# Designing a minibinder for an NlpC/P60 domain-containing protein

How does a small protein grip a surface that mixes exposed backbone, oily side chains and scattered charges? Backbone needs hydrogen-bond partners, nonpolar groups need close-fitting cover, and charges give up their water only at a price. That was the problem posed by our target, an NlpC/P60 domain-containing protein from unclassified Alphaproteobacteria.

Here is the target sequence: MALDPRLNAYREDLADARLRGRVTARRFVEGRPARVIAGRIPVRRAPAAEAPLDTYYHYGEPVLVFETAGGWAWCQSLEDGYVGYIDESQAYAEPDMKSPPADFLPRHSAVVVAERGIVTRGSEYARLDTGEFVPFGCLSEEPPRSPDLVAAAERYLGCPYLWGGTNFFGLDCSGLVQNAFRDLGIIVLRDTDMQRDTLGEIVAVGSAAELRRGDLLYPAGHVLIYAGNGEVIHASDGTMSVRRQALAEFMAGRGFEMASFVVRRHPAAALNPGGTAPSSRRGRARGDAR

And here is the starting minibinder, 92 residues long: MIFSAGQFIRADKLVKFLKRRGVEVLDDPDDLNSLDSEAPELRIRLPDGVVTILGAKNEDGDIYLNLDPDDIEMSEEDRAALFKIVHDELNA

In silico complex, binder last:
């Protein structure tokens, strides 16, 4: 059985040394650890600017680099395992390389604080290991938490649709699921078929009445999160946004029946005690309490 | 020690994006760095009203604005408008 090359770094000419005995390749190499330093970086199927874009890596994401050639790096994410090509000139650093901060930091970007407790004009700052000073109030020691998967997904309502997208400024269908699980502290696989085939447990569902809040519905080439009360949340390429929609409306528009879906149920999609609900709007409370 | 960042963007970049898209910025028409505040605010006019985006200022005077929707009081229409502007400018 062939390993999936989207999750295992191998080609005919070169493979990850950890795959020796599991794949055939002319050479095997050890990946070199690195960290993404752009806010986001396109991950492409081939080492060319016009090659199909599959996903993005994000600031602070740890990667393995297996080859650099022609301005491209062939990499694998150490977070979700995704393999692809990134433009070497803008993308990653060995430890100790300084760079200016990216233009933005997507939610859940991992940053390393080298020094904290730096106070000026009444505000605390941290110095990052890349040399920048950032306000400490912009960082947290723990990932944000949501009460359940649906509450996490609701955070993304209204976000634009973007093929390959993985953050608030553009999401695709499986990227929304990935980000919602990240808000629960769980890393899941990137592509829709990977999630459909592995995420949680398959549940036999004969009718919509048997669905539970947090169930994942995988029709061909798409995914929706069941929000309860006959509604779903999904990144819709029809409306080009993350939206809430009646499940019956979605099904009727596509000619789908319940049998059109693989239904996945993840045990951790349930309530996460102590999580901060998105609807609490902490910014509102901060504005009032000052 | 490893920390998780919220959803942040450089203030000079966001103001540039907003102005290119014709969004009214209600604070001083000078640059944002002329504001004297421990907790800088950017107020902008979106379709459903005025939205306040909070930020923080580093030692060098750079301002980062927090675009996490949990931390901004705005309607769904305004949220979609804001995120579409940033999306369109980042992907242009």
């Amino acid at each position: 059985m062939a390993l999936d090359p989207r999750l295992n770094a191998y080609r005919e000419d070169l493979a990850d040394a950890r795959l020796r005995g599991r794949v055939t390749a002319r050479r095997f190499v050890e990946g070199r650890p690195a960290r993404v330093i752009a806010g986001r970086i396109p991950v492409r199927r081939a080492p060319a600017a016009e090659a199909p874009l599959d996903t993005y890596y994000h600031y602070g994401e740890p990667v393995l680099v297996f080859e650099t050639a022609g301005g491209w790096a062939w990499c694998q994410s150490l977070e979700d395992g995704y393999v692809g090509y990134i433009d070497e000139s803008q993308a990653y650093a060995e430890p100790d390389m300084k760079s200016p901060p990216a233009d933005f930091l997507p939610r859940h970007s991992a940053v390393v604080v080298a020094e904290r407790g730096i106070v000026t004009r009444g505000s605390e700052y941290a110095r990052l290991d890349t040399g920048e000073f950032v306000p400490f109030g912009c960082l947290s020691e723990e990932p944000p938490r949501s009460p359940d998967l649906v509450a996490a997904a609701e955070r993304y309502l209204g976000c634009p649709y973007l093929w390959g997208g993985t953050n608030f400024f553009g999401l695709d269908c499986s990227g929304l699921v990935q980000n919602a699980f990240r808000d629960l502290g769980i890393i899941v696989l990137r592509d829709t078929d990977m999630q459909r085939d592995t995420l949680g447990e398959i549940v036999a569902v004969g009718s919509a009445a048997e669905l539970r809040r947090g169930d994942l519905l995988y029709p061909a080439g798409h995914v929706l999160i069941y929000a309860g009360n006959g509604e779903v949340i999904h990144a819709s390429d029809g409306t080009m946004s993350v939206r809430r929609q009646a499940l019956a409306e979605f099904m009727a528009g596509r000619g789908f029946e319940m049998a059109s879906f693989v239904v996945r149920r993840h045990p951790a999609a349930a309530l996460n005690p102590g999580g901060t609900a998105p609807s609490s709007r902490r910014g509102r409370a901060r504005g009032d309490a000052r | 020690m490893i920390f998780s960042a919220g959803q942040f963007i450089r203030a000079d970049k966001l103001v540039k994006f907003l102005k290119r898209r014709g969004v009214e910025v209600l604070d001083d028409p000078d640059d944002l760095n002329s504001l004297d505040s421990e907790a800088p605010e950017l107020r902008i006019r979106l379709p459903d009203g005025v939205v306040t985006i909070l930020g923080a200022k580093n030692e060098d005077g750079d301002i980062y604005l927090n675009l996490d929707p949990d931390d901004i009081e705005m309607s769904e229409e305004d949220r979609a408008a804001l995120f579409k502007i940033v999306h369109d400018e980042l992907n242009a």

Every structure and binding outcome here came from computation, with nothing measured.

At the start, the binder's first two strands paired with target backbone, while its second helix lay against the target's Pro160, Phe168 and Phe169. A script chose the mutations, and each variant was built on, and compared with, the best design so far: the incumbent.

## Glu59 to Phe and Asp60 to Arg

Per the model, Glu59 to Phe with Asp60 to Arg probably did not alter affinity. In this binder loop, Glu59 had only grazed the target's Ile118 and Phe133, and Asp60 had no stable partner. The new ring packed against Phe133 and the arginine brushed target Pro101, for no net benefit. Neither mutation was kept.

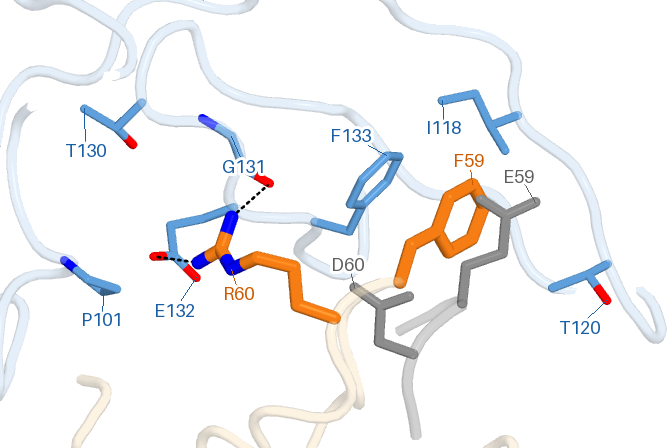
Glu59 to Phe and Asp60 to Arg, with old side chains gray, new ones orange, and target residues including Pro101, Ile118 and Phe133 blue. Each close-up shows one of several predicted models, with close polar atoms joined by dashes; only those that persist from model to model count as bonds in the text.

## Asp60 to Arg

The predicted outcome for Asp60 to Arg alone, against the incumbent, was a wash. The longer side chain merely skimmed the target's Pro100 and found no partner for its charge, so the starting design stayed.

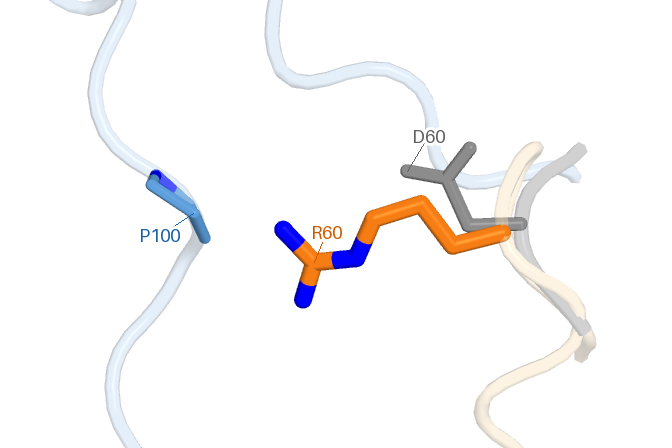
Asp60 to Arg near target Pro100, with the old binder laid onto the new pose.

## Tyr64 to Arg and Val86 to Met

With Tyr64 to Arg and Val86 to Met, the modelled complex seemed more tightly bound. On the binder's fifth strand, Tyr64 had hardly reached the target's Pro101. Arginine, long and rich in hydrogen-bond donors, engaged the backbone of target Pro101, Ala102 and Asp103 and formed a salt bridge with Glu132. In the binder's second helix, Met86 rested on target Phe169, as valine had.

The arginine made the more visible change, but this variant could not divide the credit. Both mutations were carried forward.

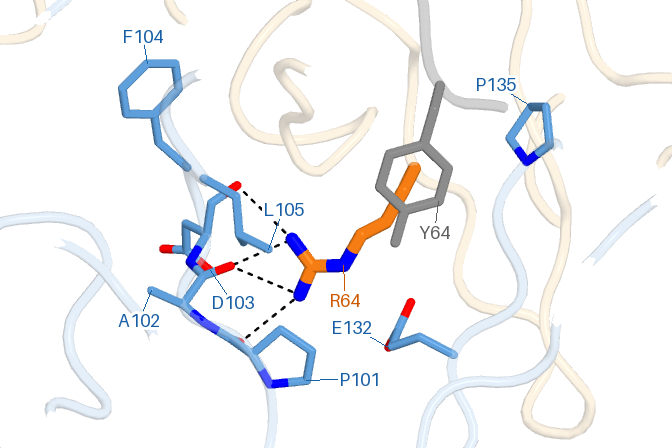
Tyr64 to Arg among target residues including Pro101, Ala102, Asp103 and Glu132.

## Arg79 to Lys

The Arg79 to Lys variant looked, in prediction, like neither a better nor a worse binder than the incumbent. From the second helix, both side chains donated hydrogen bonds to the backbone of target Arg155 and Leu157, suggesting that either long, positive residue could serve. Arginine stayed.

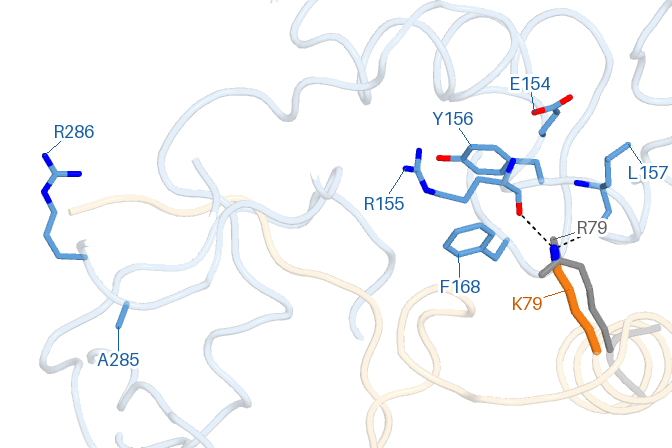
Arg79 to Lys beside the target's Arg155, Tyr156 and Leu157.

## Glu38 to Asp

When Glu38 to Asp was made in this binder, predicted binding went up. The loop glutamate had leaned against the target's Arg121, whereas aspartate, one methylene shorter, formed a salt bridge with it. Elsewhere, binder Arg10 gained a salt bridge to target Glu132. Better charge pairing at either site may explain the gain, and this variant became the incumbent.

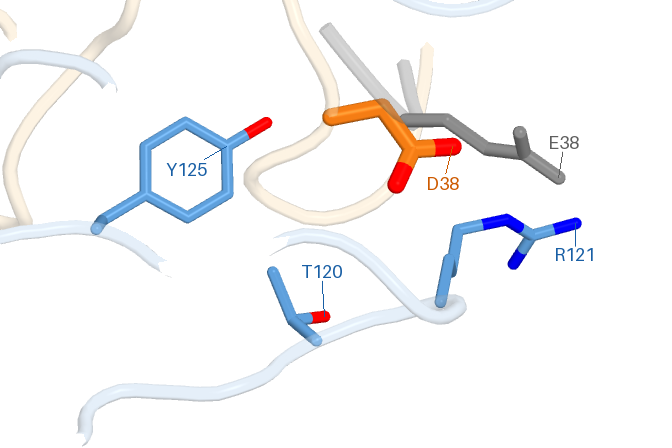
Glu38 to Asp with the target's Thr120, Arg121 and Tyr125.

## Arg79 to Lys and Met86 to Val

Upon Arg79 to Lys and Met86 to Val, the complex was predicted to form less readily. Lysine preserved the hydrogen bonds to target Arg155 and Leu157, and valine still met target Phe169, but the salt bridges from binder Arg10 to target Glu132 and from binder Glu59 to target Arg127 disappeared. Since lysine alone had been tolerated on the previous incumbent, suspicion fell on losing the longer methionine. The pair was dropped.

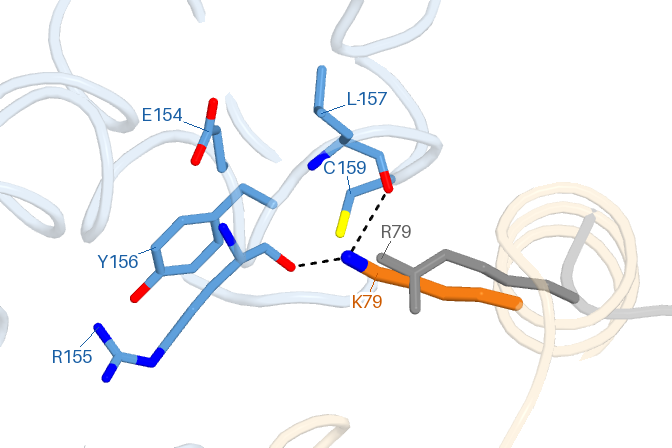
Arg79 to Lys near the target's Arg155, Leu157 and Cys159.

## Ile9 to Arg and Pro69 to Ile

Per the model, Ile9 to Arg with Pro69 to Ile probably lowered affinity by a wide margin. Ile9, on the second strand, had covered target Phe104, while arginine only brushed Asp103. In its loop, Ile69 kept proline's contact with target Phe168 and added Arg107, Arg155 and Tyr156.

Yet the pose shifted, and binder Met1 replaced Phe3 as the backbone partner of target Val111. Losing either a nonpolar contact or proline's rigidity could have caused that slip. Neither mutation was kept.

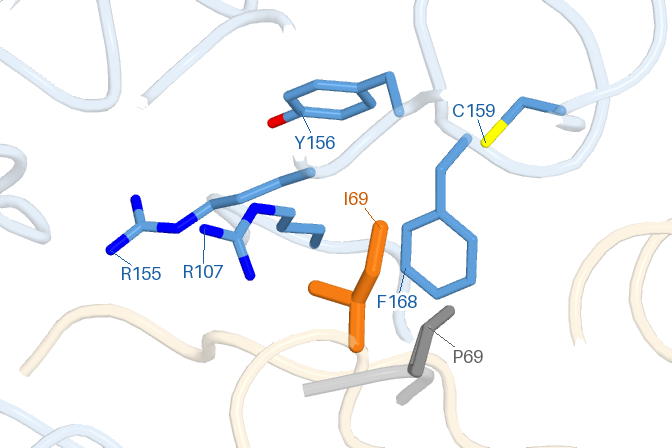
Pro69 to Ile with target Arg107, Arg155, Tyr156 and Phe168, the old binder superimposed on the new pose.

## Asp38 to Glu and Asp71 to His

The computed outcome for Asp38 to Glu with Asp71 to His, relative to the incumbent, was a draw. This time glutamate did form the salt bridge with target Arg121, so the pairing may have mattered more than side-chain length. In another binder loop, His71 settled against target Cys138, which aspartate had scarcely reached. The two effects could also have offset each other. The incumbent stayed.

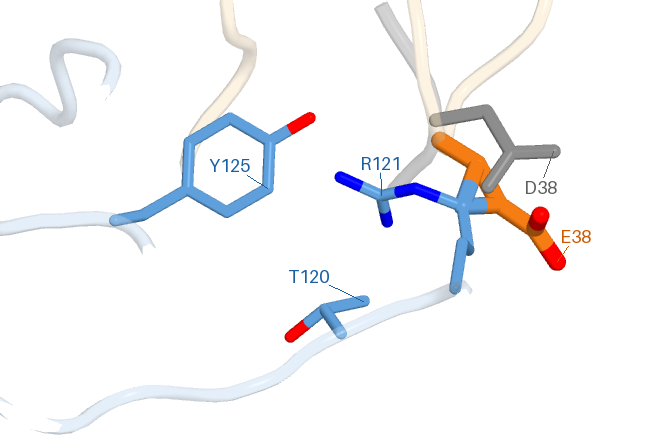
Asp38 to Glu beside the target's Thr120, Arg121 and Tyr125.

## Phe3 to Leu and Arg79 to Gln

With Phe3 to Leu and Arg79 to Gln, the modelled complex seemed more loosely bound. On the first strand, leucine retained phenylalanine's target neighbours, including Val113, Phe136 and Leu139, though with less surface to offer. Gln79 held the backbone of target Leu157 but released Arg155. Either the smaller side chain or the uncharged donor might have been responsible, and both were discarded.

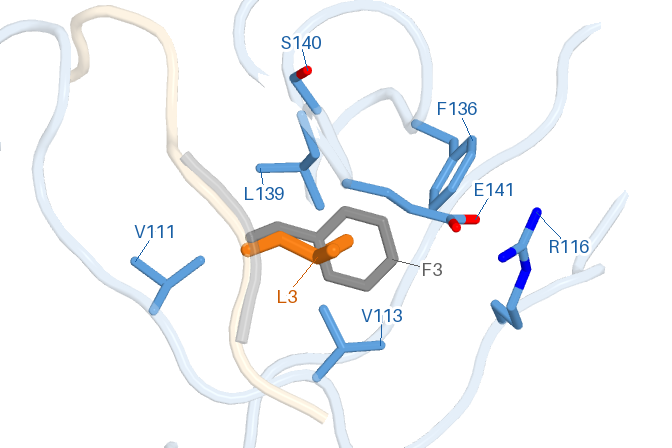
Phe3 to Leu among the target's Val111, Val113, Phe136 and Leu139.

## Asp60 to Arg, revisited

The Asp60 to Arg variant now looked like a worse binder than the incumbent in the prediction. Where aspartate had made no lasting contact, arginine hovered at the edge of target Pro101 and Thr130 through Glu132. Binder Arg10 lost its salt bridge to Glu132, and binder Asn58 its hydrogen bond to target Gly131. With the binder's Arg64 now present, another positive charge may have crowded this region. Aspartate stayed.

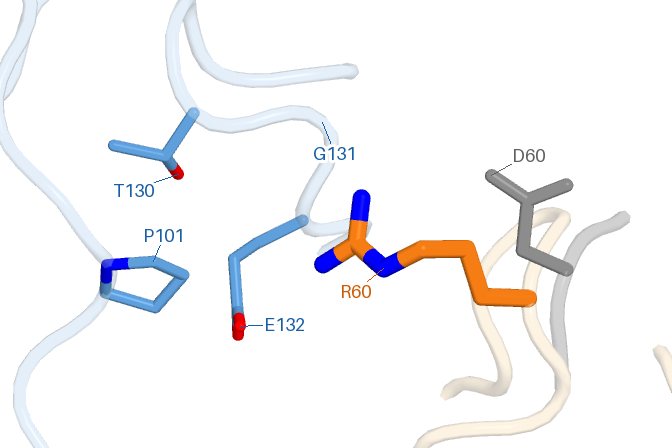
Asp60 to Arg near the target's Pro101, Thr130, Gly131 and Glu132.

## Glu59 to Phe

When Glu59 to Phe was made alone, predicted binding went down. The ring again lay against target Phe133, but in this incumbent Glu59 had a salt bridge with target Arg127 to lose. The starting design had lacked that bridge, which may be why the earlier variant containing Phe59 paid no price. Glutamate was retained.

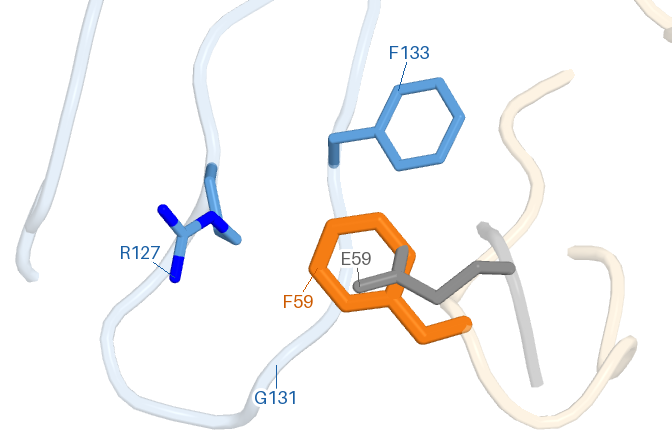
Glu59 to Phe with the target's Arg127, Gly131 and Phe133.

## Asn91 to Val

Upon Asn91 to Val, the complex was expected to form less readily. At the end of the binder's second helix, asparagine had hydrogen-bonded to target Arg40 and the backbone of Phe169. Valine's side chain could do neither, and its new contact with target Leu162 apparently did not compensate. The mutation was set aside.

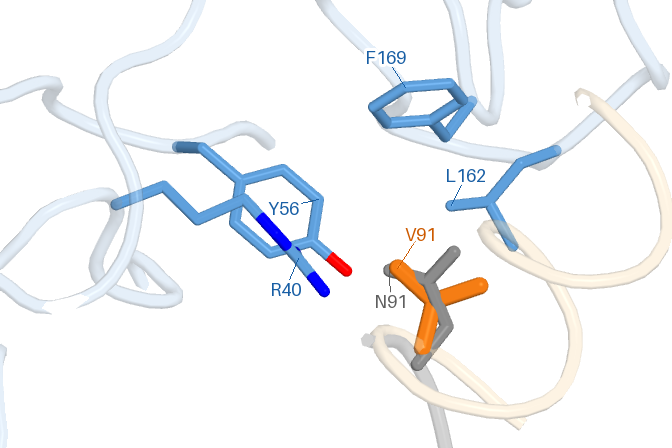
Asn91 to Val among the target's Arg40, Tyr56, Leu162 and Phe169.

## Phe8 to Tyr

Per the model, Phe8 to Tyr probably lowered affinity sharply. On the second strand, Phe8 had nestled among the target's Leu105, Val134 and Cys138. Tyrosine kept the backbone hydrogen bond and packing with Leu105 but lost Val134 and Cys138. The likely lesson was that this nonpolar niche had no room or partner for an added hydroxyl. Phenylalanine stayed.

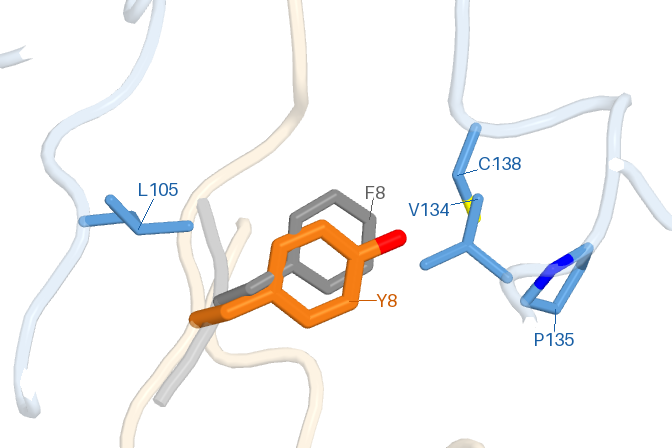
Phe8 to Tyr with the target's Leu105, Val134, Pro135 and Cys138.

## Gln7 to Asp and Ser37 to Trp

The predicted outcome for Gln7 to Asp with Ser37 to Trp, against the incumbent, was a large loss. Gln7, in the loop between the first two strands, had lain across target Phe104, Pro106, Arg107, Phe168 and Phe169. Aspartate gained a salt bridge and a hydrogen bond with Arg107 but gave up Phe104, Pro106 and Phe169. In another loop, Ser37 had grazed target Thr120, and tryptophan found no stable partner.

A short, charged group plausibly suited the aromatic patch poorly, although the tryptophan could have contributed. Neither was kept.

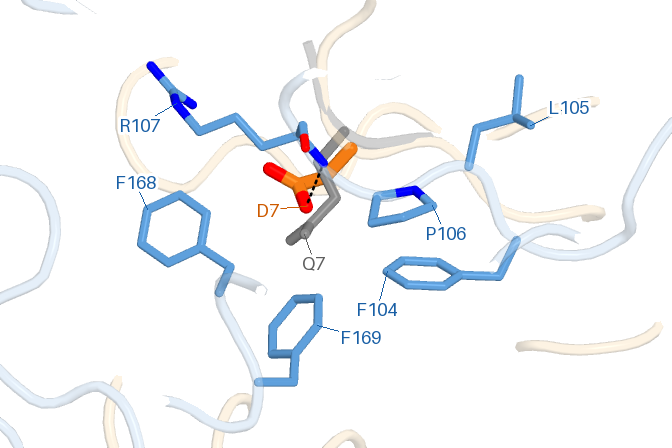
Gln7 to Asp among the target's Phe104, Pro106, Arg107, Phe168 and Phe169.

## Arg64 to Ala and Asn91 to Ser

With Arg64 to Ala and Asn91 to Ser, the modelled complex seemed far more loosely bound. Alanine touched target Phe133 and Pro135 but could not replace arginine's bonds to Glu132 and the backbone of Ala102 and Asp103. Serine lost asparagine's hydrogen bonds and only just reached target Arg40. Both truncations removed polar contacts, so both may have mattered. The incumbent stood.

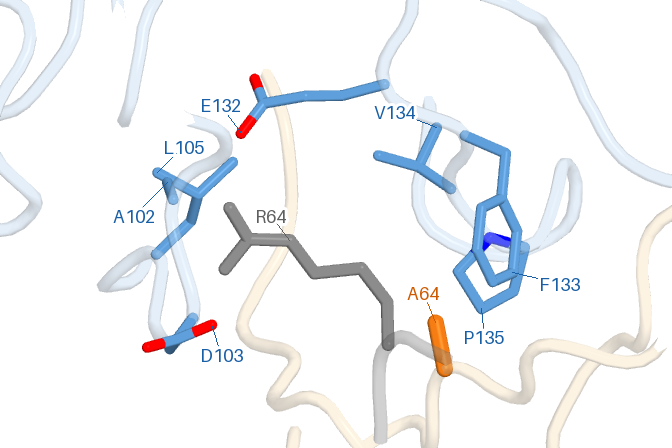
Arg64 to Ala with the target's Ala102, Asp103, Glu132, Phe133 and Pro135.

## Ser37 to Ala and Ala39 to Ser

The variant with Ser37 to Ala and Ala39 to Ser looked, as computed, like a worse binder than the incumbent. These loop residues, flanking binder Asp38, lost their faint contacts with target Thr120 and Tyr125, respectively. The bridge from binder Arg10 to target Glu132 also vanished, but the local contacts offered little explanation. Both mutations were dropped.

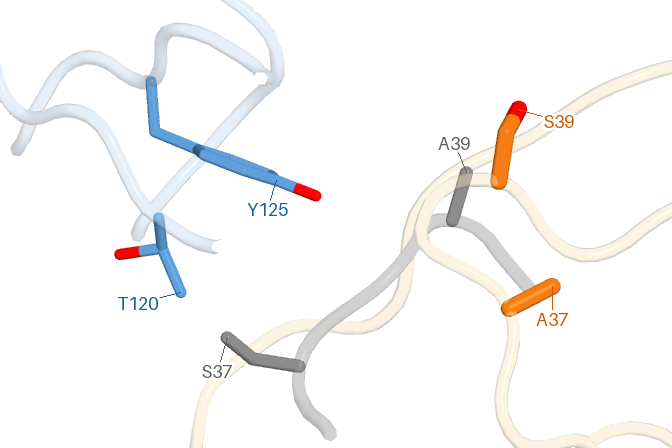
Ser37 to Ala and Ala39 to Ser near the target's Thr120 and Tyr125.

## Asp71 to Glu

When Asp71 to Glu was made, predicted binding went down. The loop aspartate had skimmed target Cys138, and glutamate held on to nothing. Farther away, binder Arg10, Asn58 and Arg64 lost contacts with target Glu132, Gly131 and Leu105, respectively, for no evident reason. Aspartate stayed.

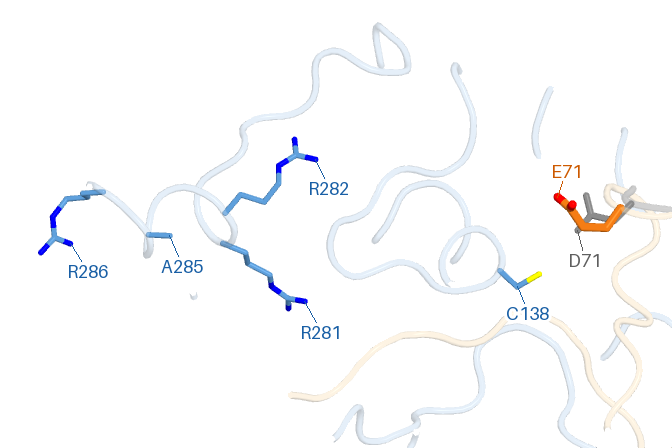
Asp71 to Glu with target residues including Cys138, Arg281 and Arg282.

## The design with Glu38 to Asp, Tyr64 to Arg and Val86 to Met

The best design overall carried Glu38 to Asp, Tyr64 to Arg and Val86 to Met. It was predicted to bind far better than the start, with a confidently modelled interface.

Here is its sequence: MIFSAGQFIRADKLVKFLKRRGVEVLDDPDDLNSLDSDAPELRIRLPDGVVTILGAKNEDGDIRLNLDPDDIEMSEEDRAALFKIMHDELNA

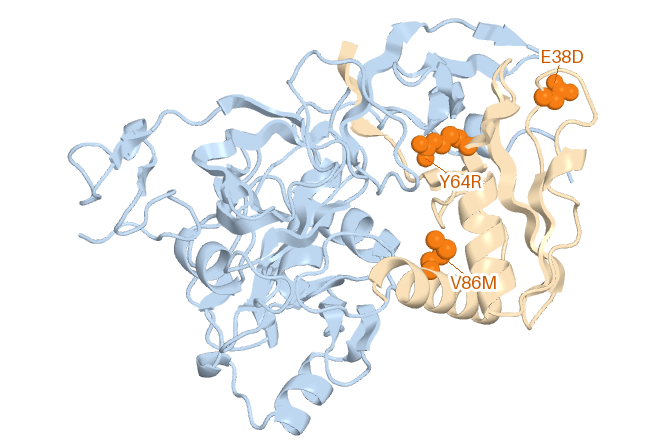
The whole final complex, with the target pale blue, the binder pale orange, and side chains that differ from the start as orange spheres.

So what did this target want? The predictions favored backbone pairing through the binder's first two strands, supported by nonpolar side chains: Phe3 against target Phe136 and Leu139, Phe8 among target Leu105, Val134 and Cys138, and Ile9 on target Phe104. They favored a neutral Gln7 across the aromatic patch, and a helix presenting Phe83, Met86 and Leu90 to target Phe169.

Around that core, they favored polar side chains with definite partners: arginine at binder position 64 for target Glu132 and nearby backbone, acids at 38 and 59 for target Arg121 and Arg127, a long positive donor at 79 for the backbone of target Arg155 and Leu157, and asparagine at 91 for target Arg40. The bridge from binder Arg10 to target Glu132 was worth watching, since it disappeared in many variants predicted to bind less well.

The predictions argued against a hydroxyl on the ring at binder position 8, a longer acid at 71, and arginine at 60 in the final background. Above all, they discouraged trading an established interaction for a new touch elsewhere, whether by putting charges at 7 or 9, each tested only alongside another mutation, or by putting nonpolar groups at 59 or 91 once those residues had polar partners.